# Side-chain choices in a minibinder for a sigma-70 region 4 protein

The target is an RNA polymerase sigma-70 region 4 domain-containing protein from Staphylococcus.

Target sequence: MTDVDYPILERYMRNYHSMVDIYKNKPSDMDELQYMNLESIVKGITEVYNDSEVKIQQIIKLTWWDDKKYTDEVIADVIGVSELTLRHAREVILKRVAKAVDYV

Starting minibinder: HLTPAEQVAALFALLPRVLRLHLTSDDPEGVRDADNQAVQLVKEVREGTVSDEEYEERYQSIKAQIESLEAAVAAERARQAN

Structure prediction before any mutation:
Amino acid sequence: MTDVDYPILERYMRNYHSMVDIYKNKPSDMDELQYMNLESIVKGITEVYNDSEVKIQQIIKLTWWDDKKYTDEVIADVIGVSELTLRHAREVILKRVAKAVDYV
Amino acid sequence: HLTPAEQVAALFALLPRVLRLHLTSDDPEGVRDADNQAVQLVKEVREGTVSDEEYEERYQSIKAQIESLEAAVAAERARQAN
């Protein structure tokens, strides 16, 4: 596996709900290869979230899915971990996503 | 003798174990205590306010706390399996 491209994976996470909408309502003019890639990303992130521990699910929501932008300090306090442990947890999450989407 | 960068790296190497404890341990206060002690020691190493002797003593104390917490998790899993 090549090095994880964290910026690209973070973009996938932030856009997850928009991609789910497109997946459910396939545009008639969408390239089939693009649609298959979208499907892989949506299913990969969904699997990681559903299989994750409750604290990891909370980190995902607060980091990438909440409308408000929270600082690392605030998120770490809400979760009950240090900021260093929070940053490590995010790395773990993105590595899990990278593996789940690369499977396809 | 570890450089300050190597001392920080040794503390960062504990983070996977600390995260696992946050997810598995029944002693959240103990895990938070070990987690916070590691963060504080990183800050003091970076600021140059801790001697090498004090660093080593605190590092080993943090590591021992983590090992004790991991042993408690393992013991609980053994009881649940029986």
């Amino acid at each position: 596996m090549t090095d994880v491209d964290y910026p690209i994976l973070e973009r996938y996470m932030r856009n997850y709900h928009s991609m789910v909408d497109i997946y459910k309502n396939k545009p008639s003019d969408m390239d089939e290869l693009q649609y298959m890639n979208l499907e892989s990303i949506v299913k990969g992130i969904t699997e990681v979230y559903n299989d994750s521990e409750v604290k990891i699910q909370q980190i995902i929501k607060l980091t990438w899915w909440d409308d408000k932008k929270y600082t690392d300090e605030v998120i770490a306090d809400v979760i009950g971990v240090s900021e260093l442990t929070l940053r490590h947890a995010r790395e773990v999450i993105l590595k899990r996503v990278a593996k789940a989407v690369d499977y396809v | 003798h570890l450089t300050p960068a190597e001392q920080v790296a040794a503390l960062f190497a504990l983070l996977p174990r600390v995260l696992r404890l946050h997810l598995t341990s029944d002693d959240p206060e103990g895990v938070r205590d070990a987690d916070n002690q590691a963060v504080q020691l990183v800050k003091e190493v970076r600021e140059g306010t801790v001697s090498d002797e004090e660093y080593e003593e605190r590092y080993q104390s943090i590591k021992a706390q983590i090992e004790s917490l991991e042993a408690a998790v393992a013991a609980e899993r053994a009881r649940q399996a029986n």

All structures here are predicted, and every outcome comes from comparing computed interfaces rather than from measurement.

## Helix 1 and the adjoining loop

The first candidate, L15H, ranks lower than the starting design, which remains the current lead. On the binder's helix 1, L15 rests against target L84 and H88. Histidine keeps the L84 contact and hydrogen-bonds to target T85, but loses H88. The new polar bond apparently does not make up for leucine's nonpolar fit.

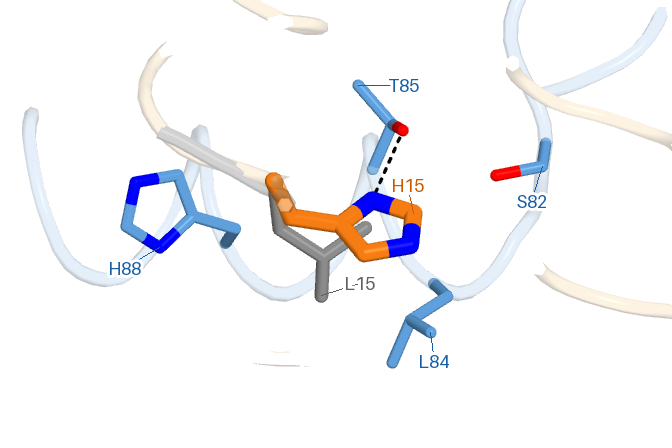
Binder L15H, with the old side chain in gray, the new one in orange, and target S82, L84, T85 and H88 in blue. In every panel, a dashed line is a polar contact in that particular model; the text goes by what most predictions agree on, which may be fewer bonds.

D26S, in a binder loop, ranks higher and becomes the current lead. Neither aspartate nor serine makes a lasting contact with the target, so the contacts do not explain the gain.

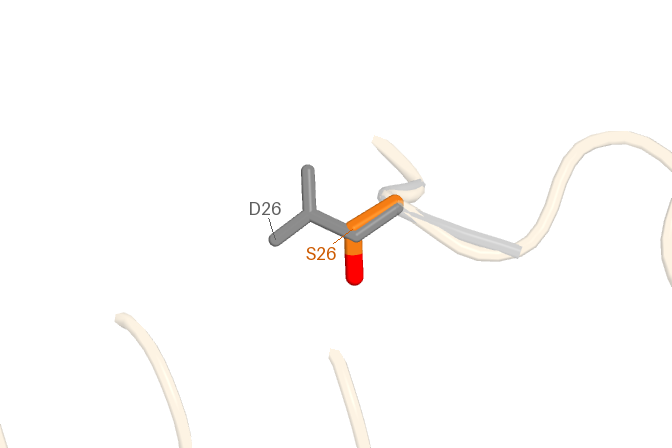
Binder D26S, with no target residue near enough to draw.

With H22E, the design ranks far lower. The binder's H22 lies against target V81, whereas the glutamate version cannot be placed reliably on the target. A negative charge is probably a poor substitute for a ring beside this nonpolar valine.

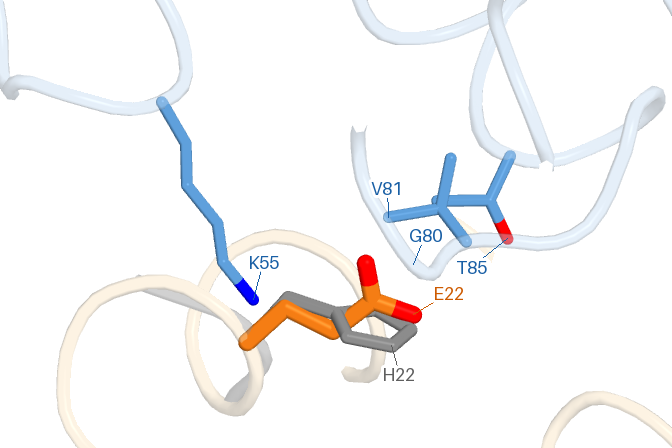
Binder H22E, overlaid on the current lead's pose near target K55, G80, V81 and T85.

## The face formed by helices 1 and 2

Pairing L23F on helix 1 with V39T on helix 2 gives a candidate that ranks lower. Phenylalanine meets target E53 and I56, just as leucine does. Threonine keeps valine's contact with target L84 and also touches and hydrogen-bonds to target S82. An added hydrogen bond is thus no guarantee of improvement, though the contacts do not reveal which replacement costs more.

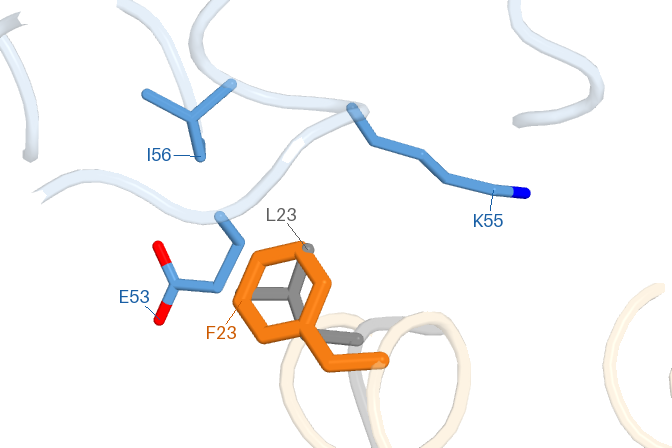
Binder L23F beside target E53, K55 and I56.

L19Q and R32T together rank far lower. In the current lead, binder L19 nestles among T85, H88 and A89 on a target helix, while binder R32 only grazes target G80. The candidate has no dependable predicted placement. A polar amide in leucine's snug position is the likelier cause, but the pair does not separate the two effects.

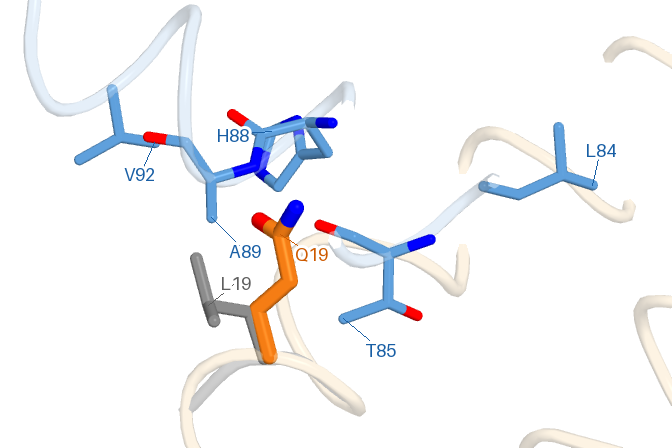
Binder L19Q, overlaid on the current lead's pose near target T85, H88 and A89.

The double replacement L19W and L23W also ranks far lower. Binder L19 normally meets target T85, H88 and A89, and binder L23 meets target E53 and I56. With two tryptophans, the arrangement of the complex becomes uncertain. Both side chains are still hydrophobic, which suggests that size or shape matters at one or both sites.

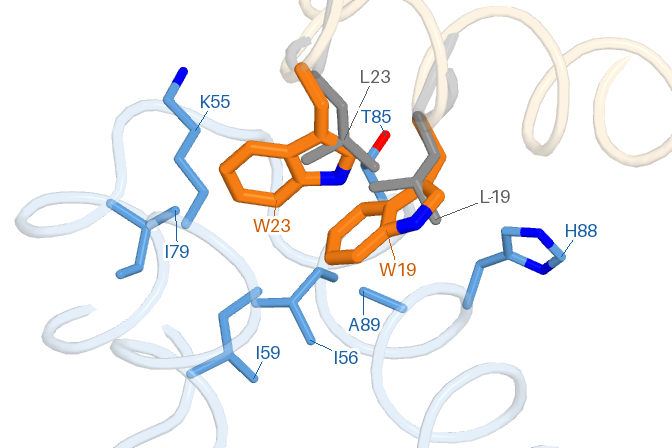
Binder L19W and L23W, overlaid on the current lead's pose near target K55, I56, T85, H88 and A89.

On its own, L19E ranks far lower. Leucine's fit against target T85, H88 and A89 gives way to a complex with no trustworthy geometry. Here position 19 alone is responsible, plausibly because a carboxylate pays heavily for leaving water to enter a close-packed site.

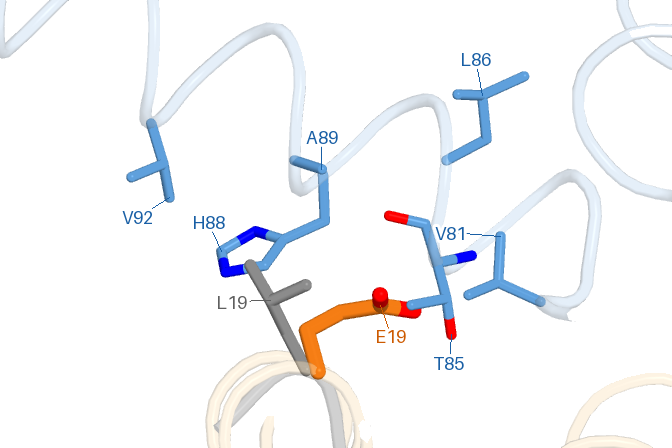
Binder L19E, overlaid on the current lead's pose near target T85, H88, A89 and V92.

A candidate combining H22A and L23Y ranks far lower. The original binder residues cover target V81, E53 and I56, and without them the prediction finds no convincing way to dock. Alanine may leave a gap beside the valine, or tyrosine may be too bulky for leucine's place.

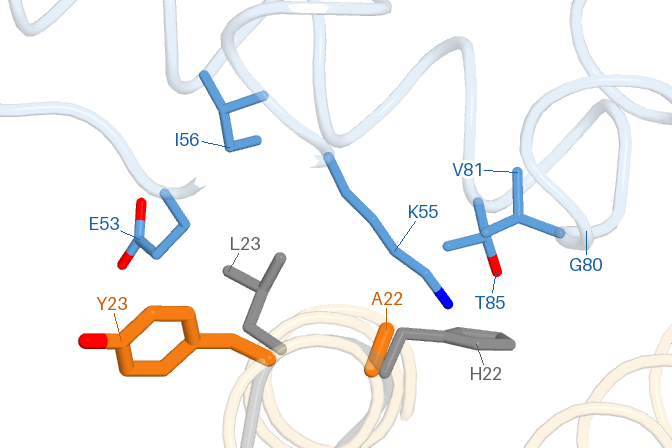
Binder H22A and L23Y, overlaid on the current lead's pose near target E53, K55, I56 and V81.

## Around target L84 and T85

F12E with V18I ranks higher, and both helix 1 replacements join D26S in the current lead. Binder F12 leans on target L84, which the new glutamate only brushes. Binder position 18 skims target T85 as either valine or isoleucine. These contacts offer no clear reason for the gain, and neither replacement can take the credit alone, but the aromatic ring is evidently dispensable in this pairing.

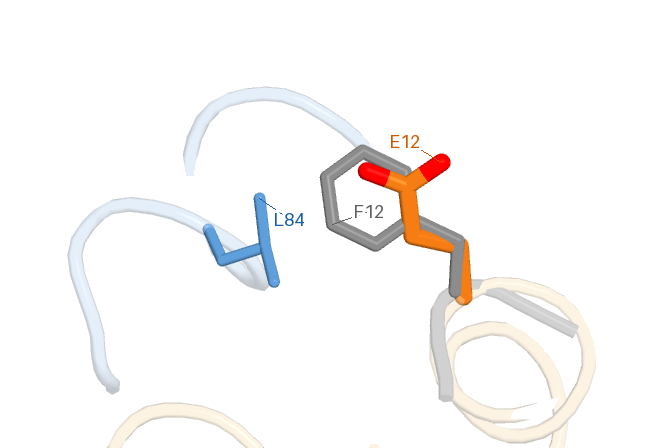
Binder F12E beside target L84.

V39A ranks higher too and is carried forward. On the binder's helix 2, valine presses against target L84, whereas alanine makes only glancing contact with it and with target S82. Binder V42, about a turn along the helix, now reaches L84. The smaller side chain may let helix 2 settle more comfortably against the target.

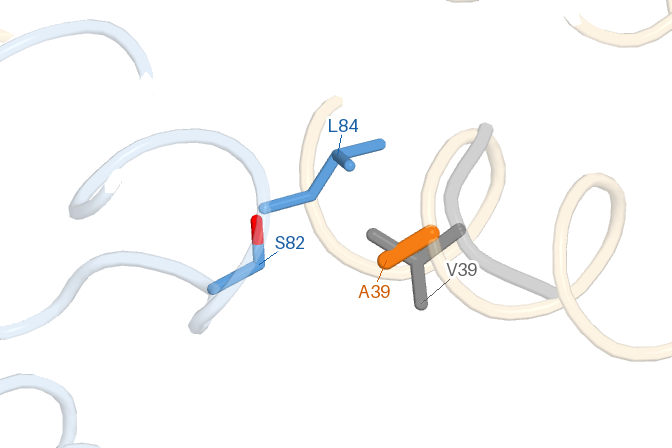
Binder V39A beside target S82 and L84.

When L19S comes with R46P, the candidate ranks far lower. Binder L19 by now touches target V92 as well as T85, H88 and A89, while serine scarcely reaches T85 and H88. Binder L23 also loses target I56, although binder H22 gains a backbone hydrogen bond with target K55. Proline removes the positive charge of binder R46 from beside the similarly charged target R87, but makes no stable contact itself. Lost packing, a proline-distorted helix 2, or both could explain the drop.

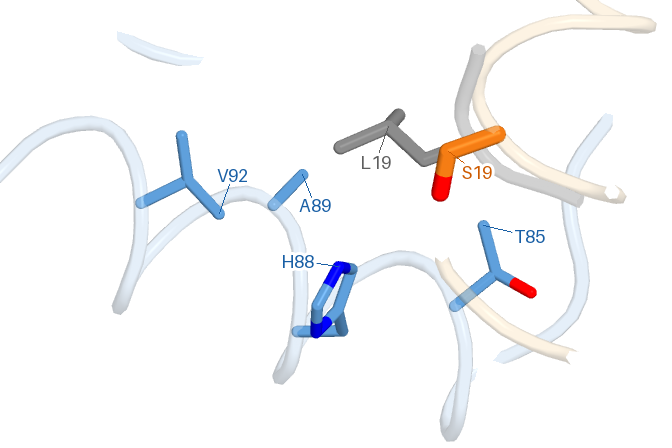
Binder L19S beside target T85, H88, A89 and V92.

D35L ranks far lower than the current lead. From helix 2, binder D35 sits against target S82 and hydrogen-bonds to its backbone, its side chain and target T85. Leucine's side chain can form none of these bonds, and the binder's predicted position becomes unreliable. This polar patch seems to need a hydrogen-bond acceptor.

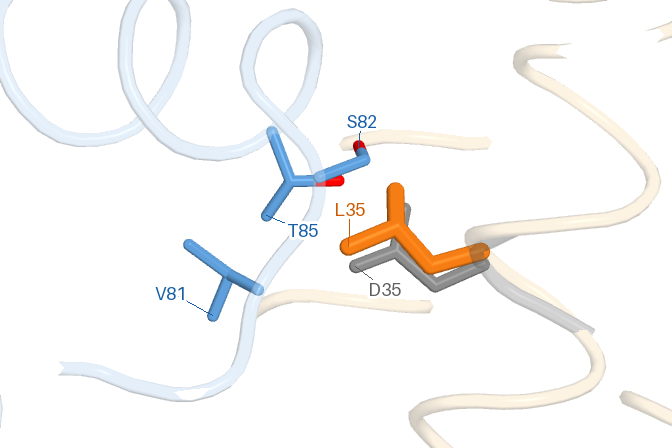
Binder D35L, overlaid on the current lead's pose near target V81, S82 and T85.

## The outer surface and the middle of helix 1

Q65L leaves the ranking essentially unchanged and is not kept. The position lies on the binder's helix 3, where neither glutamine nor leucine consistently touches the target.

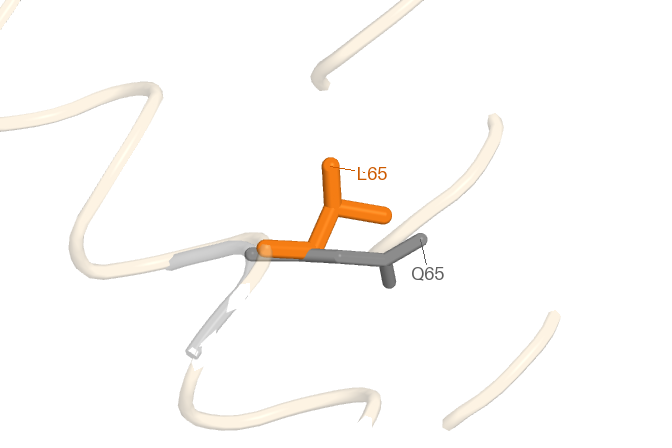
Binder Q65L, with no target residue close enough to show.

L19E, now made in the updated lead, again ranks far lower. This time the glutamate has a defined place: it retains leucine's contacts with target T85, H88 and A89 and hydrogen-bonds to H88 and the A89 backbone, but loses target V92. Those bonds probably cannot repay the cost of partly burying a charge.

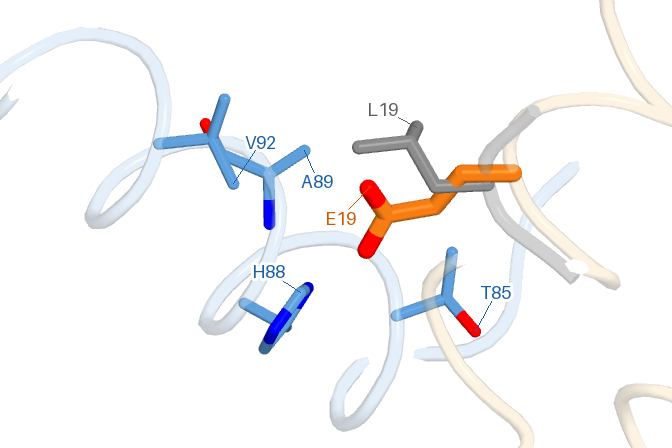
Binder L19E among target T85, H88, A89 and V92.

The P16Y candidate ranks far lower. Binder P16 rests on target H88, while tyrosine manages only a faint contact with target V92. Binder L19 loses H88 as well, and binder E12 picks it up. The large ring appears to disturb how helix 1 sits against the target helix.

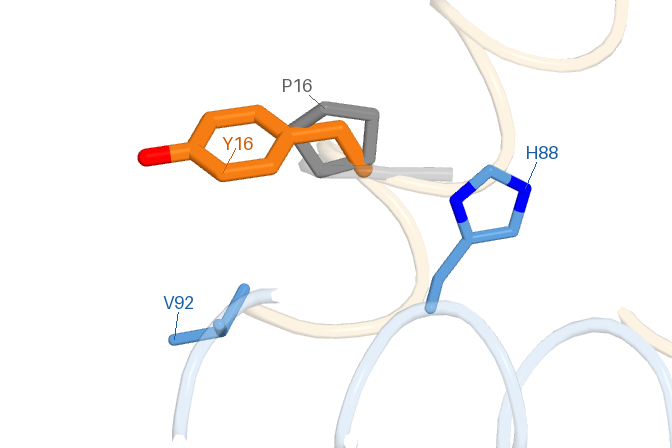
Binder P16Y near target H88 and V92.

At the same position, P16E ranks lower. Proline's packing against target H88 becomes a hydrogen bond, and binder H22 gains a backbone hydrogen bond with target K55. Taken with the tyrosine result, this suggests that proline's compact ring suits the spot better than a longer side chain does.

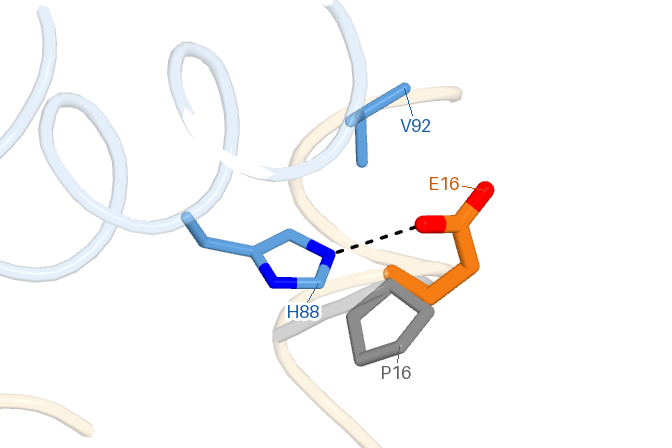
Binder P16E near target H88 and V92.

## The binder's tail and the patch at target I56

With N82Q, the ranking stays about level, and the current lead is retained. This is the binder's C-terminal residue, and neither amide side chain has a persistent partner on the target.

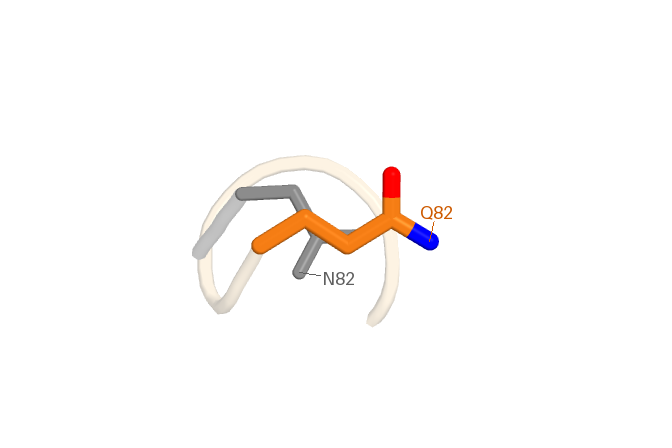
Binder N82Q, with no target residue within drawing range.

L23E ranks far lower. Binder L23 spans target E53 and I56, but glutamate keeps only E53, and binder L19 also loses target T85. Giving up a hydrophobic partner while bringing two negative charges together is a likely explanation.

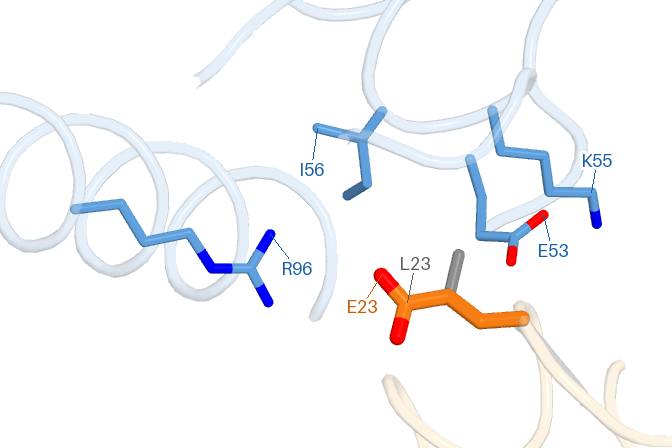
Binder L23E near target E53, K55, I56 and R96.

## The interface as a whole

The best design carries F12E, V18I, D26S and V39A. It ranks far higher than the start, and its interface is predicted with confidence.

Final sequence: HLTPAEQVAALEALLPRILRLHLTSSDPEGVRDADNQAAQLVKEVREGTVSDEEYEERYQSIKAQIESLEAAVAAERARQAN

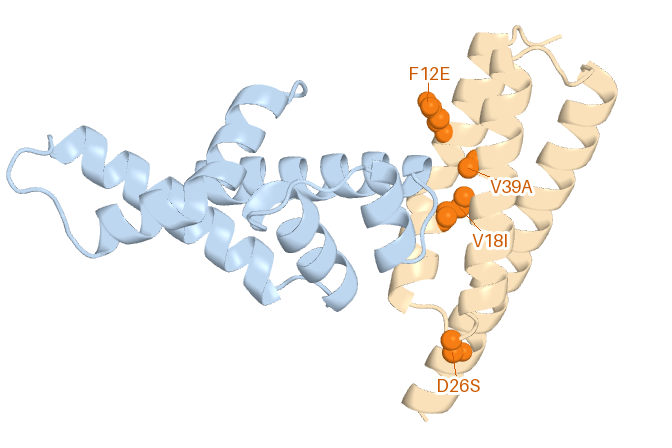
The final complex, with the target in pale blue, the binder in pale orange, and the side chains changed by F12E, V18I, D26S and V39A as orange spheres.

The predictions favor a helix 1 face built mostly from small and medium nonpolar side chains. Binder L19 is central, fitting against target T85, H88, A89 and V92. Around it, binder L15 covers target L84 and H88, the compact P16 meets target H88, the H22 ring lies on target V81, and L23 reaches target E53 and I56.

On helix 2, they favor a hydrogen-bond acceptor, D35, facing target S82 and T85, and a small alanine at position 39, with binder V42 against target L84. Away from the main contacts, they prefer binder S26 and the E12 and I18 pair, for reasons that remain unclear.

For stronger predicted binding, avoid glutamate at binder positions 16, 19, 22 and 23, histidine at 15, a bulky ring at 16, and a nonpolar substitute for D35. Large aromatics at 19 and 23 and proline at 46 also look unfavorable, though they appear only alongside other replacements. On this target, trading a close nonpolar fit for a new hydrogen bond repeatedly ranks lower.